Mutating a minibinder against the exodeoxyribonuclease 7 small subunit

The target is the exodeoxyribonuclease 7 small subunit from Planctomycetia.

Target sequence: MSGKADHTFVDPGMSFEEARAEMARIIESIESGRAGLEESVALSERGAALYRHCRAILDRAEQRFTDLTGQMQAGEPDRRG

Starting binder sequence: QKILSKKELKKAIKKLKKLIKKHPGSKAAELIKEAADSIEKAVEKLDEDDLDEETKKKKLKAITEALELGERLFRAIISNEKQKKKLKKAKNQ

All structures and effects described here come from computer predictions of the complex, and none has been measured.

The first mutant combines E44K, D49Q and A66M. In the starting binder, which serves as the reference, Glu44 and Asp49 have no lasting contact with the target, while Ala66 in helix 3 forms a backbone hydrogen bond to target Tyr51. Predicted affinity rises sharply, and this mutant becomes the reference. Met66 keeps that bond and rests against target Phe16, Tyr51 and Cys54, loop residue Gln49 hydrogen bonds to the backbone of target Glu62, and Lys44 stays clear of the interface. Methionine plausibly fills hydrophobic space that alanine leaves empty, although the credit cannot be divided among the mutations.

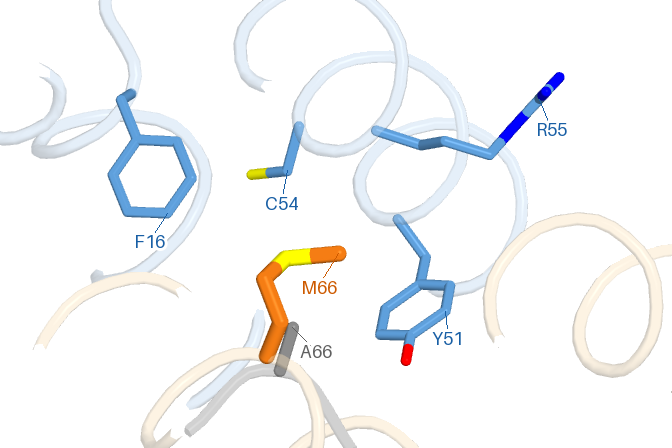
A66M, with the old side chain in gray, the new one in orange, and target Phe16, Tyr51, Cys54 and Arg55 in blue. In every panel, a dashed line is a polar contact in that particular model; the text follows the consensus of the predictions, so the two can differ.

M66L, R72M and N80K all lie in helix 3. Besides the Met66 contacts, they affect Arg72, which leans on target Ile27 and forms a salt bridge with Glu31, and Asn80, which hydrogen bonds to target Ser40 and Ser44. The combination is predicted to be severely damaging. No reliable complex emerges, so the lost charge pair and altered side-chain shapes are only possible causes.

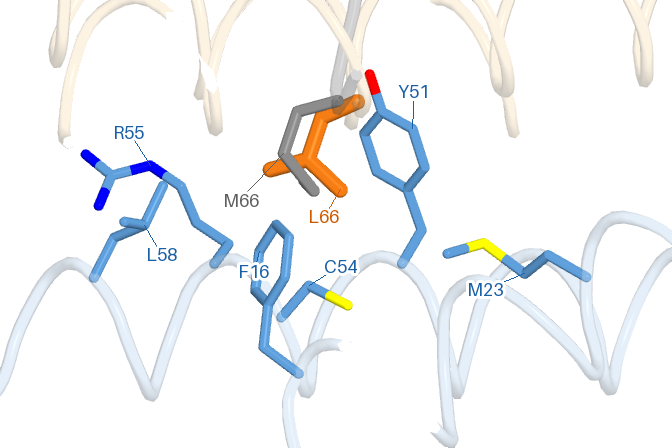
M66L beside target Phe16, Tyr51, Cys54 and Leu58.

I32D, A76G and K84P replace residues that touch target Tyr51, Ile30 and Leu37, respectively. This mutant is a far poorer predicted binder, and its position on the target is uncertain. Aspartate puts charge at a hydrophobic contact, while glycine and proline both tend to destabilize helices. Any of these could contribute.

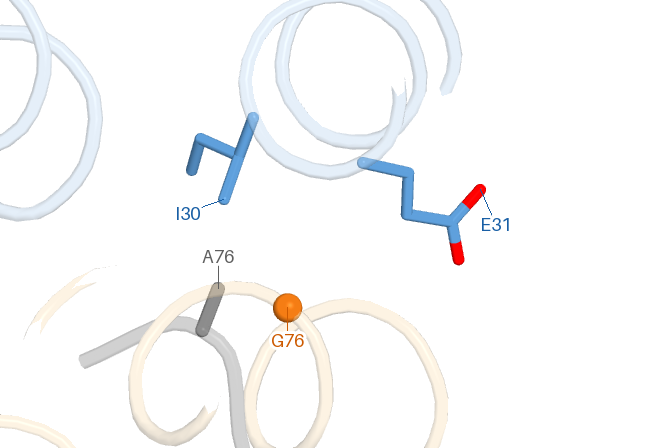
A76G with target Ile30 and Glu31.

L31Y and N80Y put tyrosines in place of Leu31, which sits against target Ala48 and Arg52, and Asn80, which nestles among target Ser40, Val41 and Ser44. Predicted affinity falls steeply. There is no trustworthy pose to inspect, but the rings may be too bulky for one or both sites.

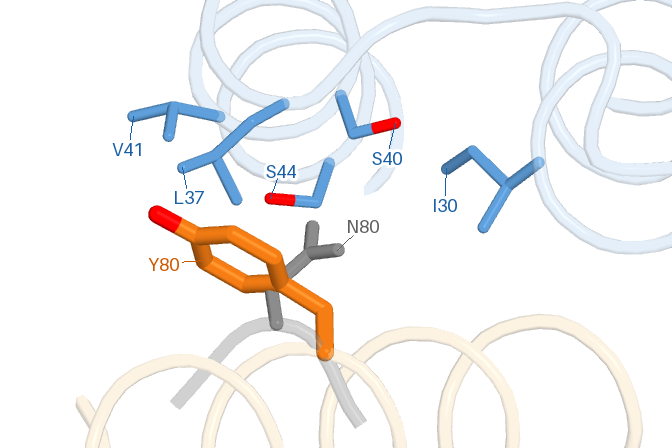
N80Y near target Leu37, Ser40, Val41 and Ser44.

The next mutant carries E34I, A42Q and L69R. Glu34 and Ala42 in helix 2 only graze target Arg55 and Glu62, respectively, whereas Leu69 lies across target Arg20, Met23, Ala24 and Ile27. The modelled interaction gets weaker. Ile34 leans on Arg55 and Gln42 remains marginal. Arg69 keeps only the Arg20 contact, suggesting that hydrophobic packing has been traded for repulsion between positive charges.

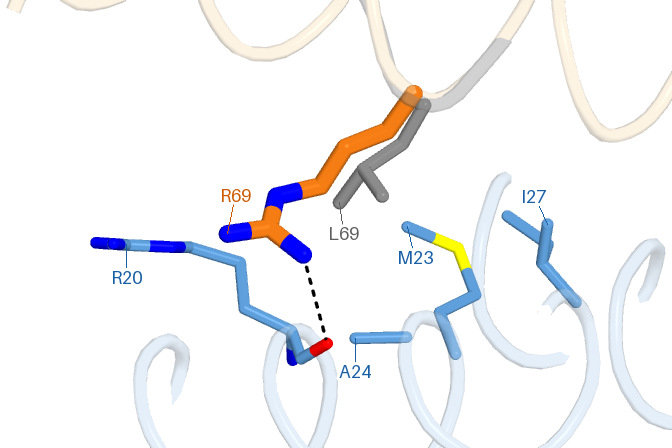
L69R with target Arg20, Met23, Ala24 and Ile27.

E65D shortens a helix 3 side chain that lies along target Arg20 and forms a salt bridge with it. The mutation is expected to help greatly and is carried into the reference. Asp65 keeps both interactions. Elsewhere, binder Leu73 gains contact with target Ser44 and Asn80 with target Leu37, while Gln49 loses its hydrogen bond. The shorter acid may let the helix seat better, but the contacts do not clearly explain so large an effect.

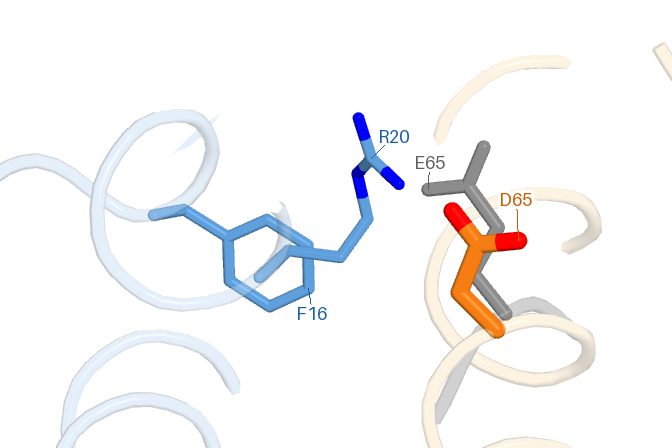
E65D beside target Phe16 and Arg20.

E30W, D65E and N80H alter a residue with no persistent target contact, the partner of target Arg20, and the asparagine bonded to target Ser40 and Ser44. The result is a much poorer predicted binder, with no dependable pose. Undoing the favorable mutation at 65 probably costs something, and histidine may fit badly at 80.

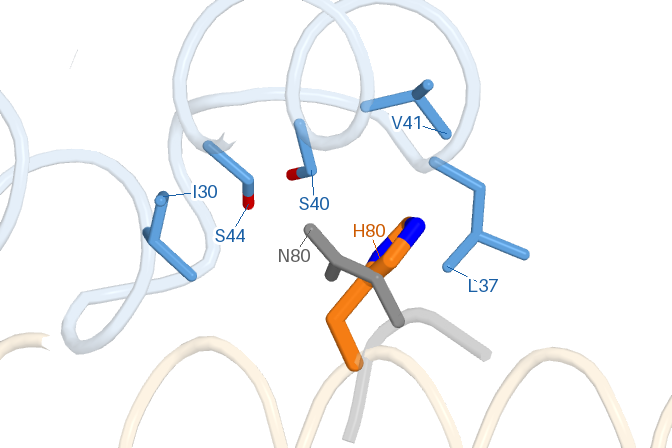
N80H among target Leu37, Ser40, Val41 and Ser44.

L31H, A62L and L69K come next. Leu31 touches target Ala48 and Arg52, Ala62 touches target Phe16, and Leu69 covers the patch from target Arg20 to Ile27. Predicted affinity falls. His31 keeps the same neighbors, and Leu62 reaches target Phe16, Phe65 and Met72. Lys69 retains much of the packing but, like arginine before it, brings positive charge close to Arg20, a plausible source of the loss.

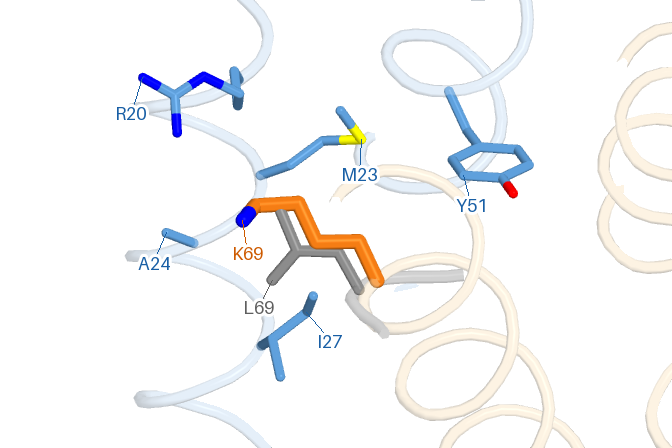
L69K with target Arg20, Met23, Ala24 and Ile27.

L51M, A62G and G70A change a loop leucine resting on target Phe65, the alanine against target Phe16, and a glycine that just brushes target Tyr51. Together they are expected to hurt badly. Met51 and Ala70 make no lasting contact, Gly62 hardly reaches target Phe16 and Leu58, and binder Met66 loses its hydrogen bond to Tyr51. Thinner hydrophobic packing is a likely cause.

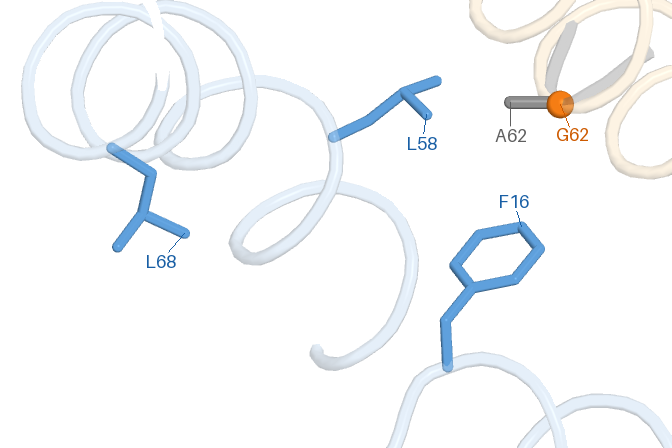
A62G near target Phe16, Leu58 and Leu68.

K27V alters a loop residue clear of the target, and M66E replaces the methionine lodged among target Phe16, Tyr51, Cys54 and Arg55. The modelled interaction gets much weaker. Val27 also stays clear. Glu66 gains a hydrogen bond to Tyr51 and a salt bridge with Arg55 but loses Phe16 and Cys54, and binder Glu34 loses its own bridge to Arg55. The new polar bonds probably cannot repay the cost of placing a charge in a largely hydrophobic site.

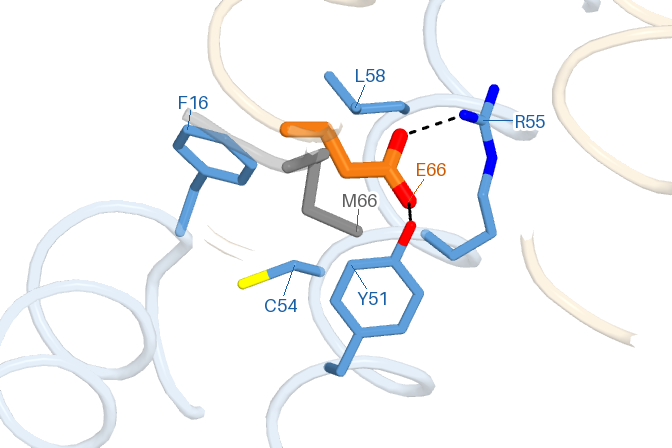
M66E with target Phe16, Tyr51, Cys54, Arg55 and Leu58.

In the mutant with Q49E and R72K, the residues replaced are a glutamine at the fringe of target Glu62 and the arginine that meets target Ile27 and Glu31. The pair is predicted to be damaging. Glu49 merely skims target Phe65, and Lys72 keeps Ile27 but loses the salt bridge. Lysine has the same charge as arginine, yet may lack the reach and geometry to pair with Glu31.

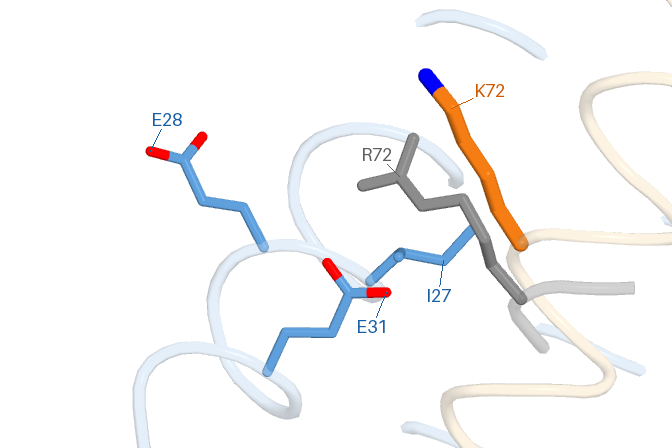
R72K beside target Ile27, Glu28 and Glu31.

A62L and K84I replace the alanine touching target Phe16 and the lysine resting on target Leu37. The pair is predicted to be advantageous, and both mutations enter the reference. Leu62 contacts target Leu58 as well as Phe16, Ile84 stays on Leu37, and binder Leu69 shifts from target Ala24 and Ile27 toward Tyr51. Fuller hydrophobic packing is a reasonable explanation. The earlier loss with A62L may therefore have come from the mutations accompanying it.

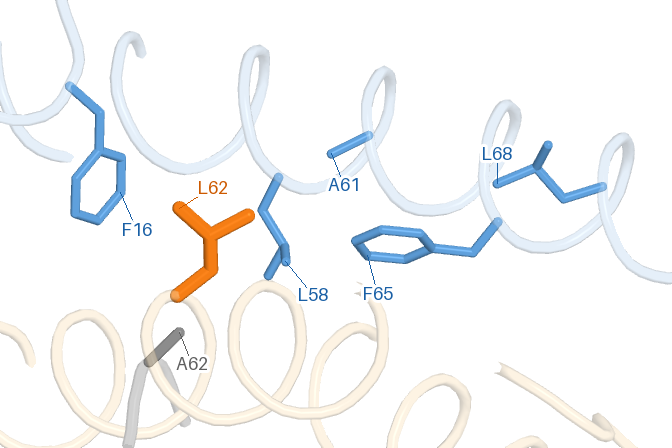
A62L with target Phe16, Leu58, Ala61 and Phe65.

L73F enlarges a helix 3 residue lying against target Met23, Gly47 and Tyr51. It is predicted to be tolerated, with no clear gain, so the reference keeps leucine. Phe73 holds on to Met23 and Gly47 and exchanges Tyr51 for Ile27 and Ala48. The site seems to accommodate either hydrophobic shape.

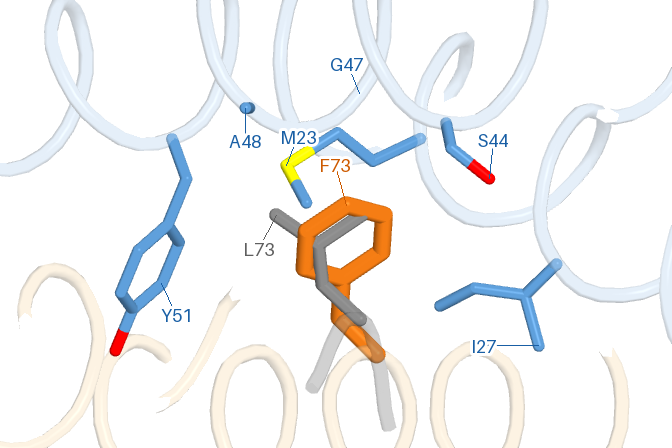
L73F among target Met23, Ile27, Gly47, Ala48 and Tyr51.

L31F and K59Y introduce aromatic rings. Leu31 now touches target Ala48, Tyr51 and Arg52, while Lys59 forms a salt bridge with target Glu62 and lies along Phe65. This mutant is a poorer predicted binder. Phe31 loses Arg52, and Tyr59 adds contact with target Leu58 but replaces the salt bridge with a hydrogen bond. Either change could be responsible.

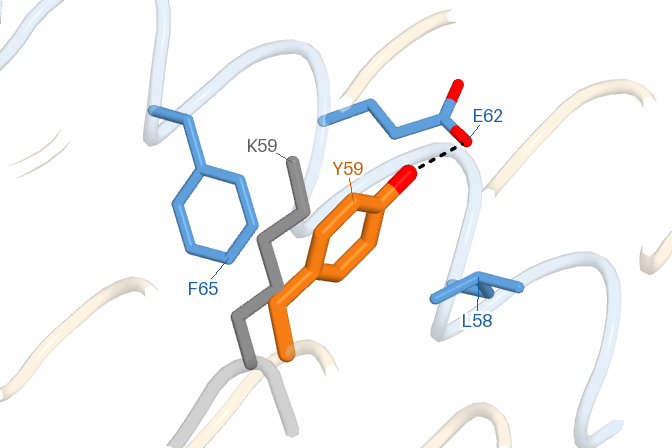
K59Y with target Leu58, Glu62 and Phe65.

K59H alters the same partner of target Glu62 and Phe65, this time alone. Predicted affinity falls. His59 rests against target Ala61 and Phe65 without a salt bridge, and binder Gln49 loses a hydrogen bond to Glu62. As with tyrosine, the inference is that a mostly uncharged ring cannot replace a long, positive side chain here.

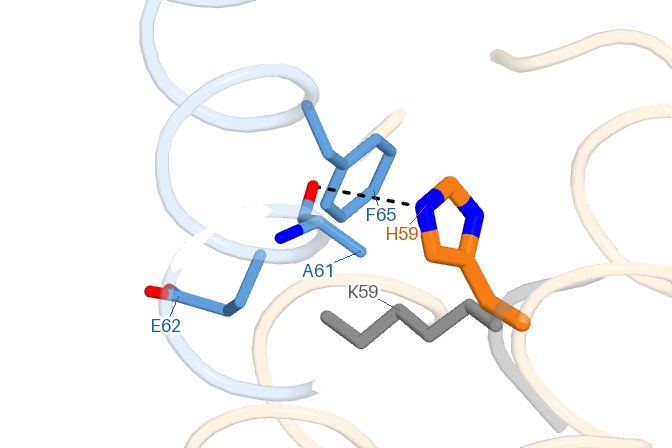
K59H near target Ala61, Glu62 and Phe65.

K45G, D50M and I63L affect residues with only glancing contacts: Lys45 with target Glu62 and Thr66, Asp50 with target Met72, and Ile63 with target Leu58. The modelled interaction is essentially unchanged, and the reference stands. Gly45 and Met50 have no stable contacts, while Leu63 settles against Leu58. These positions may matter little, or their effects may cancel.

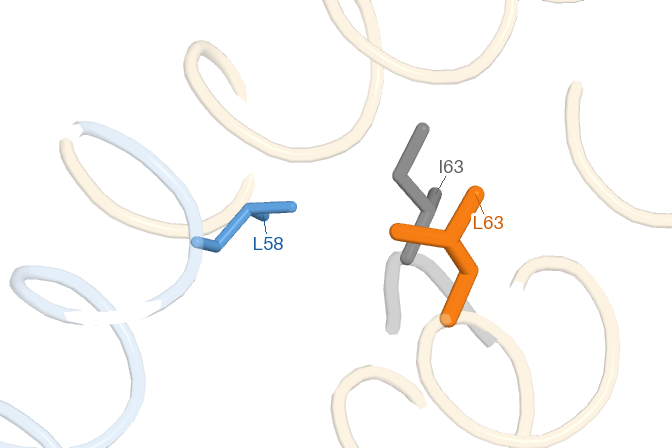
I63L beside target Leu58.

I84E puts an acid in place of the isoleucine on target Leu37. Predicted affinity holds roughly steady, and Ile84 is retained. Glu84 still touches Leu37, as lysine did, presumably through its methylene groups. This tolerance suggests, without proving, that A62L supplied most of the gain when paired with K84I.

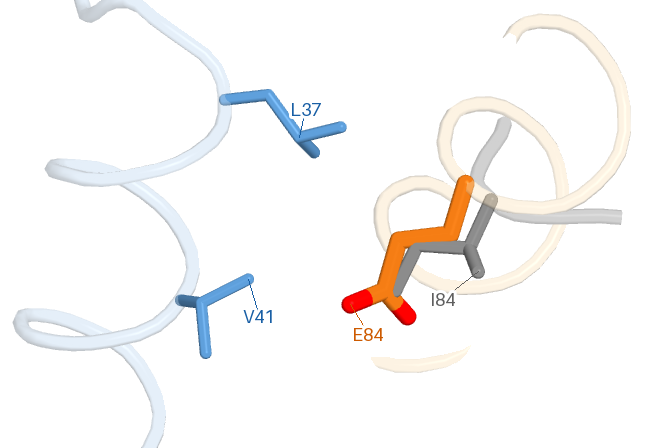
I84E with target Leu37 and Val41.

N80F alone replaces the asparagine that fits against target Leu37, Ser40 and Val41 and hydrogen bonds to the Ser40 backbone. It is expected to hurt severely, and the binder can no longer be placed reliably. Lysine, tyrosine and histidine at 80 all accompanied the same outcome, so the site probably needs a compact hydrogen-bonding side chain.

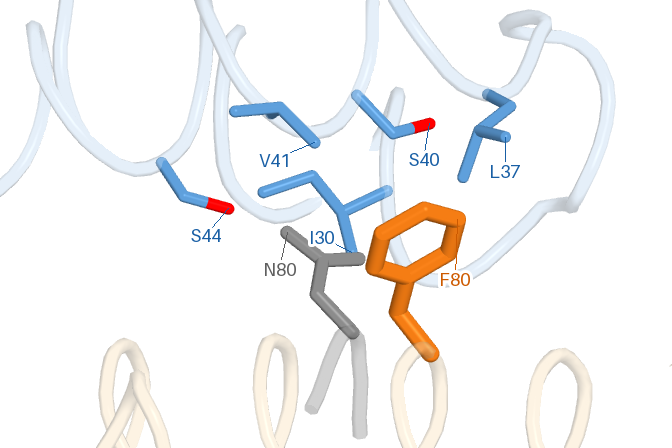
N80F among target Ile30, Leu37, Ser40, Val41 and Ser44.

L31I and S38L both lie in helix 2, where Leu31 contacts target Ala48, Tyr51 and Arg52, and Ser38 hydrogen bonds to target Arg55. The modelled interaction gets weaker. Ile31 reaches only Ala48, and Leu38 touches Arg55 without the hydrogen bond. Either loss could account for the decline.

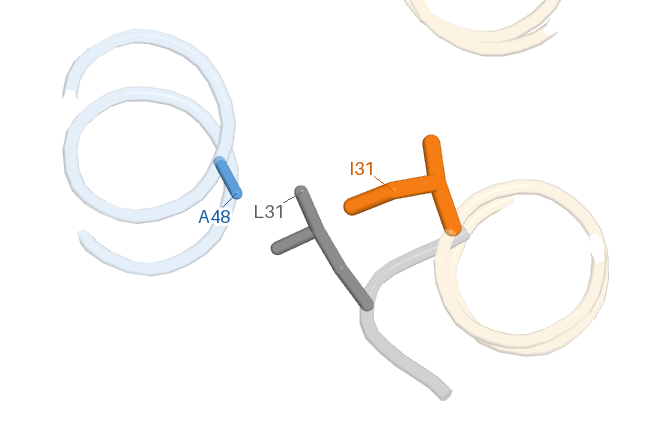
L31I beside target Ala48, with the old binder superimposed on the new pose.

The best design overall is thus the reference established by A62L and K84I, which also carries E44K, D49Q, A66M and E65D. It is a far better predicted binder than the starting design, and its interface is modelled with confidence.

Final binder sequence: QKILSKKELKKAIKKLKKLIKKHPGSKAAELIKEAADSIEKAVKKLDEQDLDEETKKKKLKLITDMLELGERLFRAIISNEKQIKKLKKAKNQ

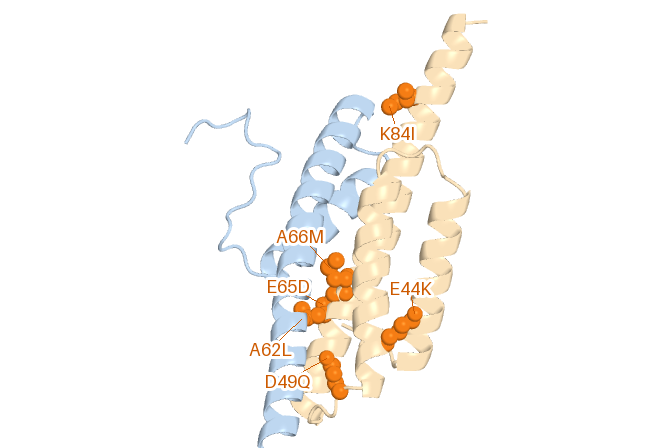
The final complex, with the target in pale blue, the binder in pale orange, and side chains that differ from the start as orange spheres.

For this target, the predictions favor a hydrophobic stripe along binder helix 3. Leu62 and Met66 cover the region around target Phe16, Tyr51, Cys54 and Leu58, while Leu69 and either leucine or phenylalanine at 73 extend the stripe past target Met23. Helix 2 adds Leu31 and Ile32 against target Tyr51. Every replacement of Leu31 occurs in a poorer predicted binder, though none is tested alone.

Around this stripe, the predictions favor specific polar partners: Lys59 for target Glu62, aspartate over glutamate at 65 for target Arg20, Arg72 for target Glu31, and Asn80 for target Ser40. Binder Glu34 and Ser38 engage target Arg55, while position 84 accepts either isoleucine or glutamate. The clearest things to avoid are bulk at 80 and loss of the positive charge at 59. On the less direct evidence of combined mutations, the predictions also disfavor an acid at 32 or 66, positive charge at 69, and glycine or proline substitutions on the binding face of helix 3.